How can a binder grip a surface where greasy side chains lie among charged ones? The site on this DUF6894 family protein from Methylobacterium mixes isoleucines and a phenylalanine with arginines and many acidic residues, and burying a charge without a partner generally costs energy. The binder is a nanobody. All structures and binding effects here come from computer modelling, with nothing measured.

Target: MPGWPGPSRPETVAVARYFFEIENGGLHRDDTGAECRDLDEVRAIAVRTLTGIAAEEAVLHDRHTIAVAVRDAAGTSVLDVTLTLTAAWSRRPEA

Starting nanobody: QVQLVESGGGVVQAGGSLRLSCAASGSGFKILEMAWYRQAPGNVRRLVAAIETLNGAINYEDSVRGRFTISRDNAENTVSLQMNSLKPEDTAIYYCNVFSINRRRYKISKSWGQGTQVTVSS

Structure prediction before any mutation:
């Protein structure tokens, strides 16, 4: 689900900056980060990043793993998300 | 970097309508979500509506559901917000927000427009 709260909205106190490091065949560090209003937005960004990359790349491989590691400005790990596609033919296509 | 240009704001009577538009430009990125936020005087910026580009999923803040409609054009670089049945509490600066990823560096970005004023008079 997107990070929408239930019937009542959470109070927004202050945005904080989070750093989204992407693993996709190699580590891609994030030295810039993005401001997020809460942890629901952090999760939504991480998941949408993975699905966005997968939409363009996963169709090229029978096995594809993409991960996002999120940390706060203090360097503390906040969230780890992994997306894995594994495709196996029930009848092997001709090589 | 994505550059955003907003338009369509103005002054309108309660019950009226406005259409906001935001055009995104730049190269080398993939837009993953486009959204409208608003900021009333003395308050924080709050999400109004968002649309995901891959699946077209749309989310609205409860107070605008049924009155506001977010849409993208087929070119995928312009997002609009049709605002109907406007109320004085809709008065705010409206900001376009675009979430994108640089295709080569796999670097995420959230970009903001400059804001456009919407004023609803009674």
């Amino acid at each position: 689900m997107p990070g929408w709260p239930g019937p009542s909205r959470p109070e927004t106190v202050a945005v904080a900056r989070y750093f989204f490091e992407i693993e996709n065949g190699g580590l891609h560090r994030d030295d810039t980060g993005a401001e997020c209003r809460d942890l629901d937005e952090v999760r939504a960004i991480a998941v949408r990043t993975l699905t966005g990359i997968a939409a363009e790349e996963a169709v090229l491989h029978d096995r594809h793993t993409i991960a996002v590691a999120v940390r706060d400005a203090a360097g503390t790990s906040v969230l780890d998300v992994t997306l894995t596609l594994t495709a196996a033919w029930s009848r092997r296509p001709e090589a | 970097q994505v550059q955003l240009v907003e338009s369509g704001g103005g002054v309108v009577q309660a019950g009226g309508s406005l259409r906001l538009s935001c055009a995104a430009s730049g190269s080398g990125f993939k837009i993953l979500e486009m959204a409208w936020y608003r900021q009333a005087p003395g308050n924080v910026r709050r999400l109004v509506a968002a649309i995901e580009t891959l699946n077209g999923a749309i989310n609205y803040e409860d107070s605008v559901r049924g009155r506001f409609t977010i849409s993208r054009d087929n070119a995928e670089n312009t997002v609009s917000l049709q605002m109907n049945s406007l109320k004085p509490e809709d008065t705010a600066i409206y900001y376009c927000n675009v979430f994108s990823i640089n295709r080569r560096r796999y670097k995420i970005s959230k970009s903001w427009g400059q804001g456009t004023q919407v004023t609803v008079s009674s």

Numbering runs sequentially along each chain, without an antibody scheme. Mutations are always in the nanobody, and target residues are marked as such. Each variant is built on and compared with the template, the best design so far.

Problem: L54 in CDR2 touches target A55, and I108 in CDR3 rests on target F20 and T49. What does L54I/I108F do?

Solution: Predicted binding is greatly reduced, and no reliable complex emerges. Both positions stay hydrophobic, so shape may be the difficulty.

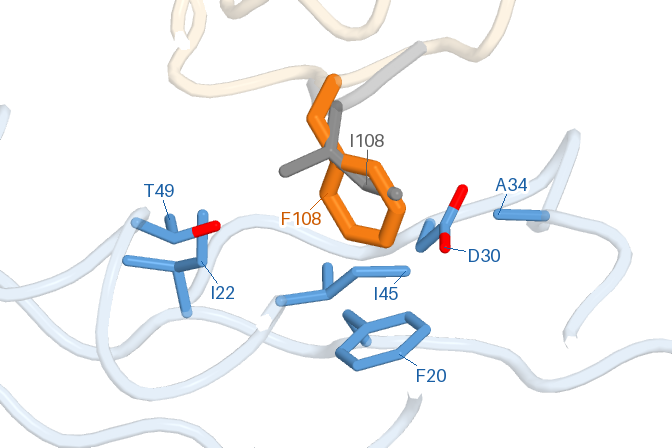
I108F near target F20, I45 and T49, with the old side chain gray, the new one orange and target residues blue. Only one of the repeated predictions is pictured each time, with dashes for its possible hydrogen bonds; the discussion ignores those that don't recur across predictions.

Problem: L32 in CDR1 grazes target R48, T49 and G52. Y106 in CDR3 lies against target I22, H28 and I53 and hydrogen-bonds to target N24 and E57. How does L32F/Y106R fare?

Solution: It comes out far behind in the prediction, with its placement uncertain. Arginine may be a poor substitute for a ring that combines packing with hydrogen bonding, though L32F could contribute.

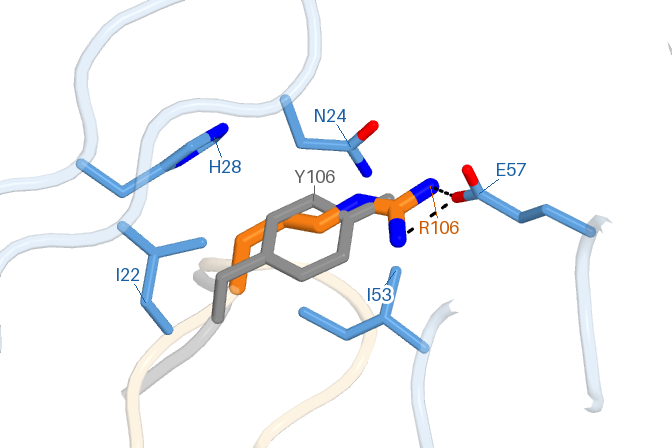
Y106R with target I22, N24, H28, I53 and E57.

Problem: N59 has no steady target contact, while Y106 has the partners just described. What about N59W/Y106H?

Solution: The variant is predicted to bind much more weakly and cannot be docked with confidence. Histidine keeps a ring but perhaps lacks tyrosine's reach; the tryptophan's share is unknown.

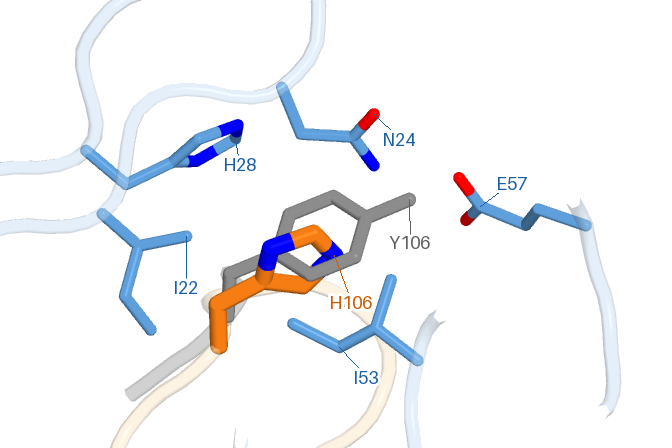
Y106H with target I22, N24, H28, I53 and E57.

Problem: E33 in CDR1 lies against target R48 in a salt bridge, and N55 makes no lasting contact. What follows from E33R/N55T?

Solution: Predicted binding is improved, and this becomes the template. R33 still touches target R48, now with like charges close together. T55 finds no steady partner, and binder E52 stops packing against target R48. These contacts do not explain the gain.

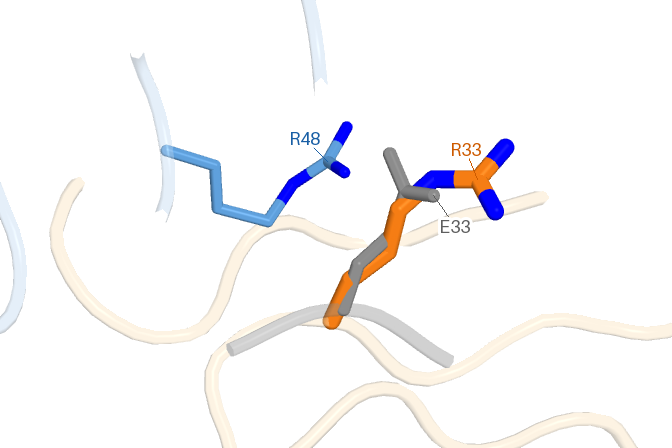
E33R beside target R48.

Problem: R33 sits against target R48, and F99 in CDR3 covers target I45 and R48. What is the effect of R33S/F99R?

Solution: The pair is predicted to destabilize the complex severely, leaving no trustworthy pose. A positive charge at 99 plausibly suits neither the hydrophobic target I45 nor the positive target R48, but serine also removes bulk at 33.

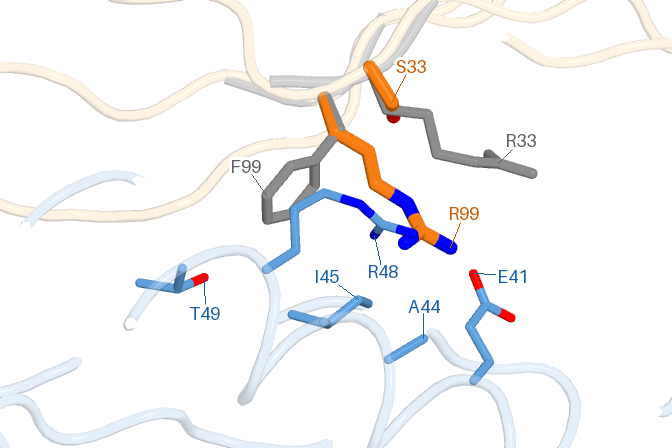
R33S/F99R overlaid on the template's pose, with target I45, R48 and T49.

Problem: With R33 next to target R48 and N59 lacking a regular partner, how does R33Y/N59F compare?

Solution: It falls behind in the prediction. Its binding mode is unresolved, so neither ring can be singled out.

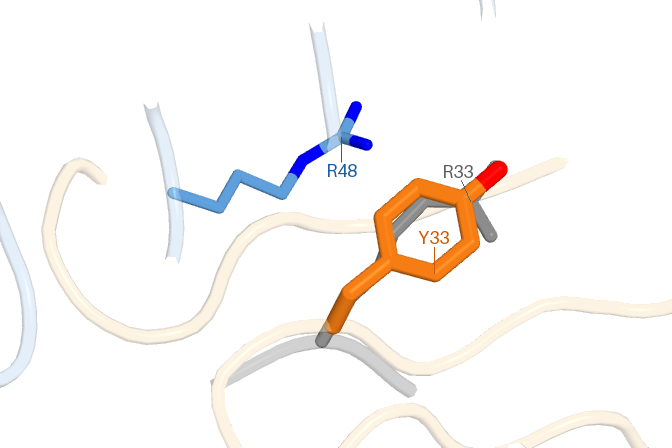
R33Y beside target R48.

Problem: L32 contacts target R48 and G52. K110 in CDR3 hydrogen-bonds to the backbone of target E35 and forms a salt bridge with target E41. What does L32R/K110R do?

Solution: Predicted binding drops sharply, and the model settles on no clear arrangement. R32 may be repelled by target R48, or the bulkier R110 may fit poorly.

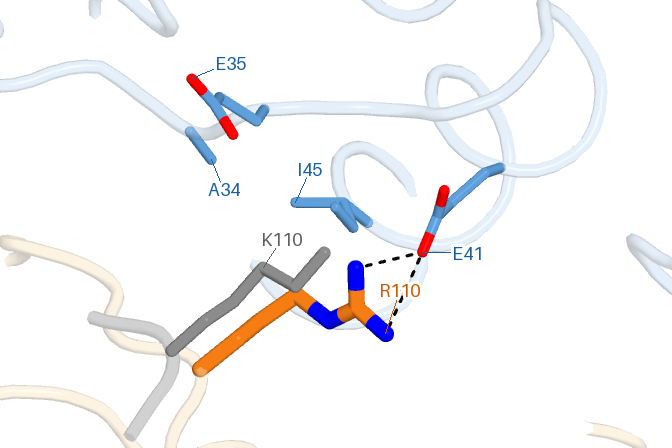
K110R with target A34, E35, E41 and I45.

Problem: In CDR3, R103 pairs with target E56, while K107 pairs with target D31 and hydrogen-bonds to target T32. What happens with R103E/K107Y?

Solution: Much weaker binding is predicted, without a dependable structure. Removing two positive charges that face acids, and making one of them negative, probably spoils the charge match.

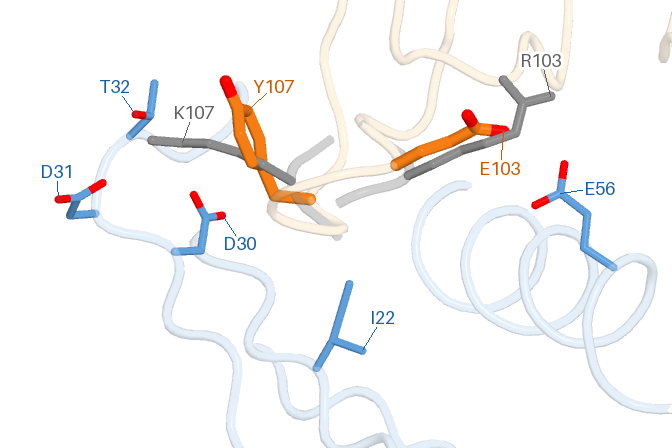
R103E/K107Y overlaid on the template's pose, with target D31, T32 and E56.

Problem: F99 rests on target I45 and R48, and K110 reaches target E41 and the target E35 backbone. How does F99H/K110N fare?

Solution: Predicted binding is greatly improved, and both mutations are carried forward. H99 keeps the packing and adds hydrogen bonds to target R48 and T49. N110 keeps the backbone bond, hydrogen-bonds to target E41 and touches target I45. Binder I108 also gains contact with target I22 and I45. Compact polar side chains may suit this mixed surface, although their separate effects are unknown.

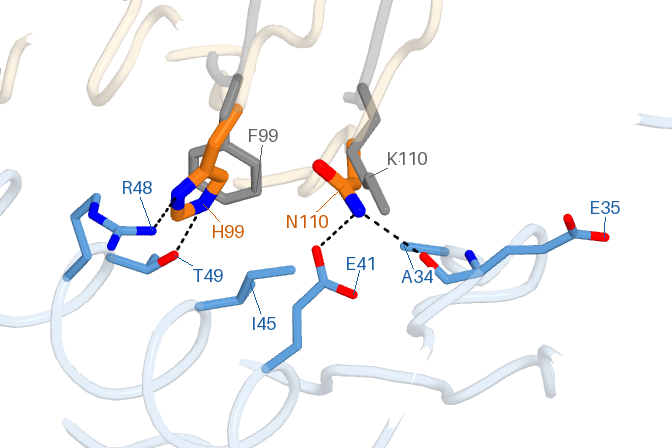
F99H/K110N with target E35, E41, I45, R48 and T49.

Problem: K30 in CDR1 forms a salt bridge with target E56 and hydrogen-bonds to the target G52 backbone. I101 in CDR3 touches target I53. What comes of K30R/I101F?

Solution: This variant is predicted to bind more tightly and becomes the template. R30 keeps the salt bridge but loses the backbone bond, while F101 spans target I22, T49 and I53. Binder R103 gains a salt bridge to target E57, as Y106 lets go of target E57 and I53. Fuller coverage of the hydrophobic patch may outweigh the losses.

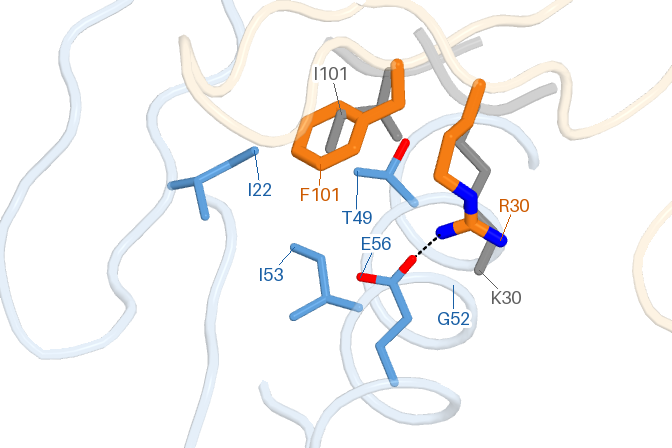
K30R/I101F with target I22, T49, G52, I53 and E56.

Problem: E52 in CDR2 forms a salt bridge with target R48. H99 lies on target I45 and R48 and hydrogen-bonds to target R48 and T49. What does E52Y/H99F do?

Solution: It lands far behind in the prediction, with no convincing pose. Both mutations remove polar partners of target R48, a possible cause, though F99 was tolerated in earlier templates.

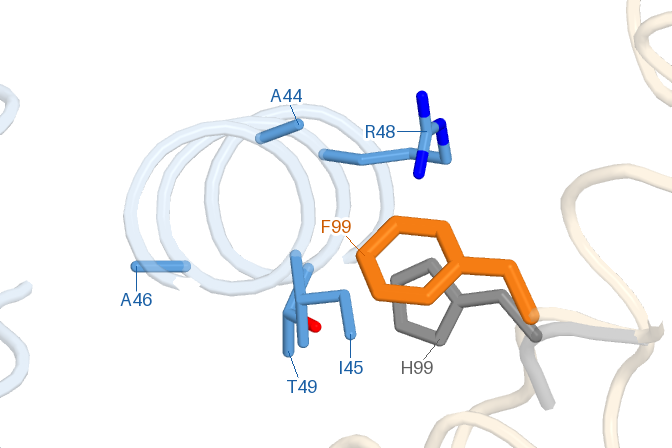
H99F overlaid on the template's pose, with target I45, R48 and T49.

Problem: R30 pairs with target E56, and E52 with target R48. What is the result of R30N/E52Y?

Solution: Predicted binding is strongly reduced, and the docking is uncertain. Neutral replacements cannot keep either salt bridge, which may account for the decline.

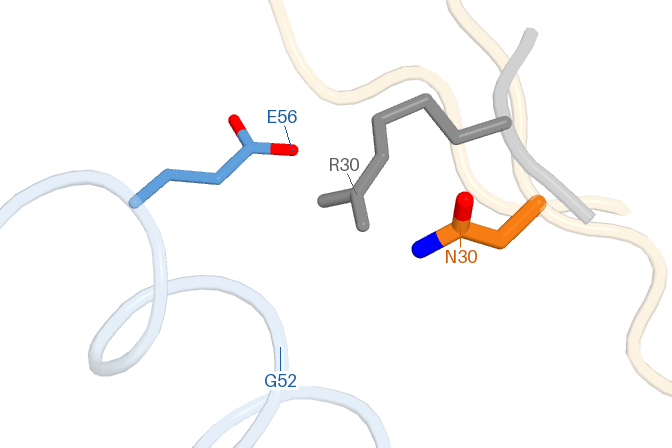
R30N with target G52 and E56.

Problem: L54 touches target A55, and I108 nestles among target F20, I45 and T49. How does L54F/I108Y compare?

Solution: The complex is predicted to be far less stable and has no well-defined pose. As with I108F, a ring may crowd this spot, but position 54 changes both times.

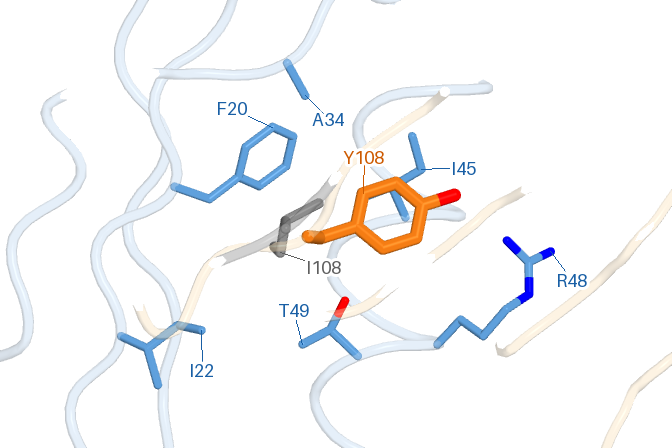
I108Y overlaid on the template's pose, with target F20, I45 and T49.

Problem: R33 adjoins target R48. Y106 lies along target I22, N24 and H28, hydrogen-bonding to that asparagine. What about R33K/Y106R?

Solution: The variant is predicted to bind far more weakly, and its position is unclear. Since R33K preserves charge, suspicion falls on losing the tyrosine.

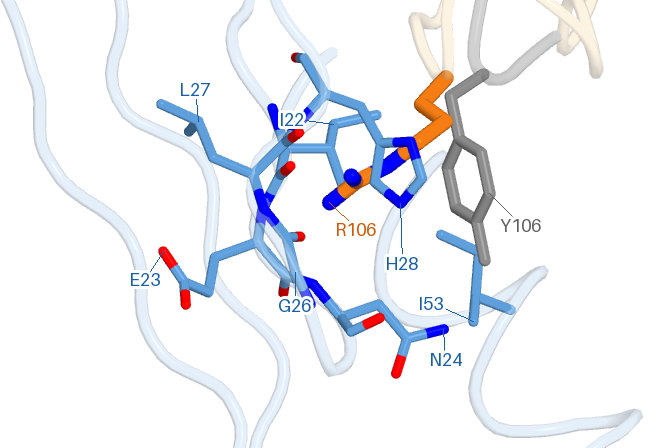
Y106R overlaid on the template's pose, with target I22, N24 and H28.

Problem: E52 pairs with target R48, and Y106 contacts target I22, N24 and H28. What follows from E52D/Y106G?

Solution: Predicted binding falls steeply, with no reliable geometry. Glycine removes the whole side chain at 106 and may loosen the loop, while the shorter aspartate might miss target R48.

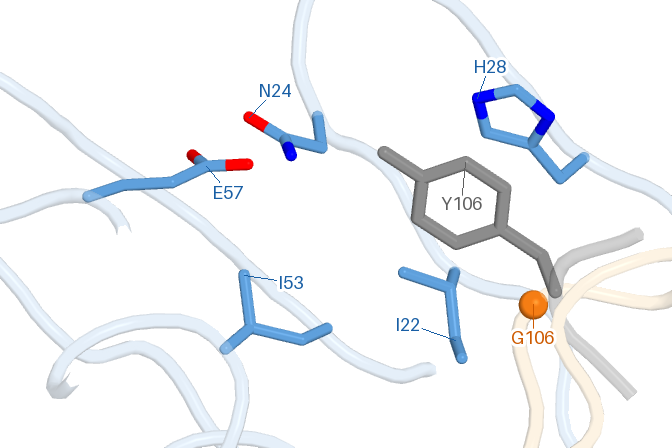
Y106G overlaid on the template's pose, with target I22, N24 and H28.

Problem: R33 and E52 both sit by target R48, one with a like charge and one in a salt bridge. How does R33E/E52D fare?

Solution: It comes out ahead in the prediction and is the new template. The pose shifts: E33 forms a salt bridge with target R37, despite lying against the negative target E41, and D52 only brushes target R48. H99 leaves target R48, while framework residues Y37 and Q39 reach target V15 and the target T12 backbone, respectively. The gain may come from this reseating as a whole.

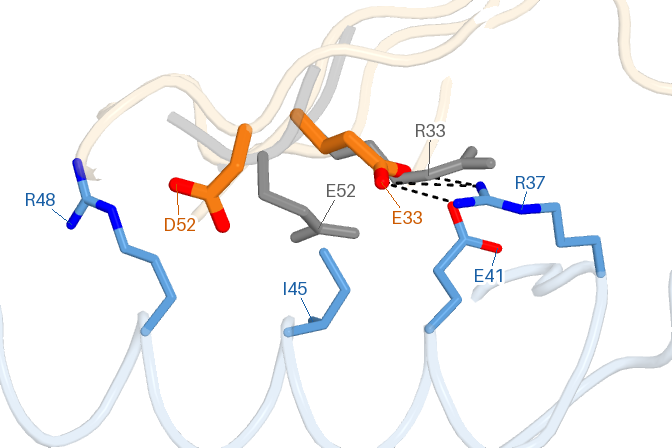
R33E/E52D with the old binder overlaid on the new pose, beside target R37, E41 and R48.

Problem: I108 sits on target F20, I45 and T49, while S109 skims target G33 and A34. What does I108P/S109L do?

Solution: Predicted binding is much reduced. P108 keeps target F20 and I45 but loses target T49, and L109 makes no steady contact. The pose moves, with binder E33 swapping target R37 for R48. Proline may distort the CDR3 backbone.

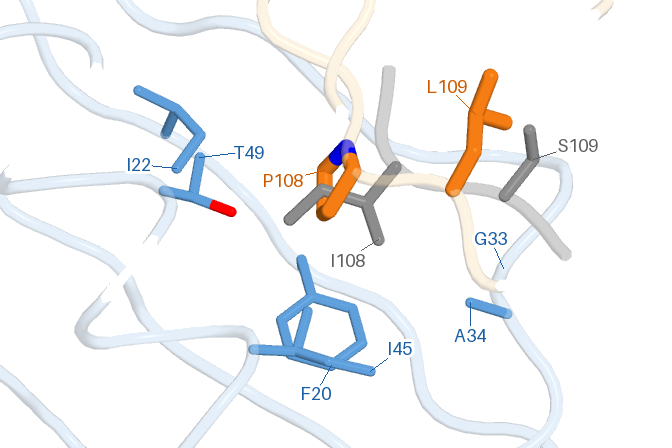
I108P/S109L with target F20, G33, A34, I45 and T49.

Problem: H99 and N110 both hydrogen-bond to the target E35 backbone. H99 also touches target I45, and N110 bonds to the target E35 side chain. What is the effect of H99F/N110Y?

Solution: The pair is predicted to destabilize the complex greatly, and no credible pose remains. Phenylalanine cannot make histidine's hydrogen bond, and tyrosine is probably too long to stand in for asparagine.

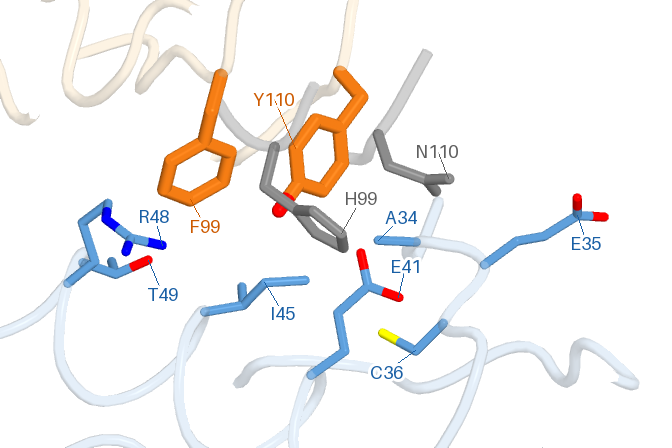
H99F/N110Y with target E35, E41, I45 and R48.

The best design overall is the R33E/E52D variant. It differs from the start by K30R/E52D/N55T/F99H/I101F/K110N, with position 33 back at glutamate. It is predicted to bind much more tightly than the start, through a confidently modelled interface.

Final nanobody: QVQLVESGGGVVQAGGSLRLSCAASGSGFRILEMAWYRQAPGNVRRLVAAIDTLTGAINYEDSVRGRFTISRDNAENTVSLQMNSLKPEDTAIYYCNVHSFNRRRYKISNSWGQGTQVTVSS

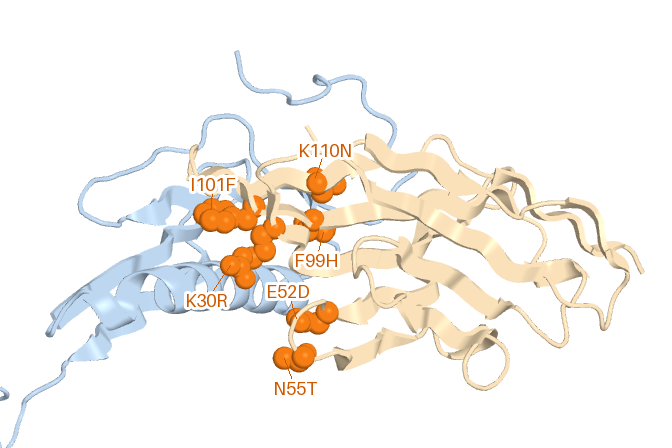
The whole final complex, with the target pale blue, the binder pale orange and side chains that differ from the start as orange spheres.

The predictions favor a CDR3 that covers the hydrophobic patch of target F20, I22, I45 and I53, with phenylalanine at 101, tyrosine at 106 and isoleucine at 108. Beside it they favor compact hydrogen-bonding residues, H99 and N110, at the strand edge of target E35. Charges work at the rim: binder R30 and R103 face target E56, R103 also reaches target E57, and binder E33 pairs with target R37. The framework extends the interface along target T12 to V15, partly through backbone hydrogen bonds from binder R45.

Changes to avoid, going by the predictions, include replacing Y106, putting an aromatic or proline at 108, placing a bulky residue at 110 or tyrosine at 52, and removing the positive charges facing target E56. Every mutation was tested with a partner, so these preferences are inferences, and context matters: E52D appears in both a large predicted loss and the best design.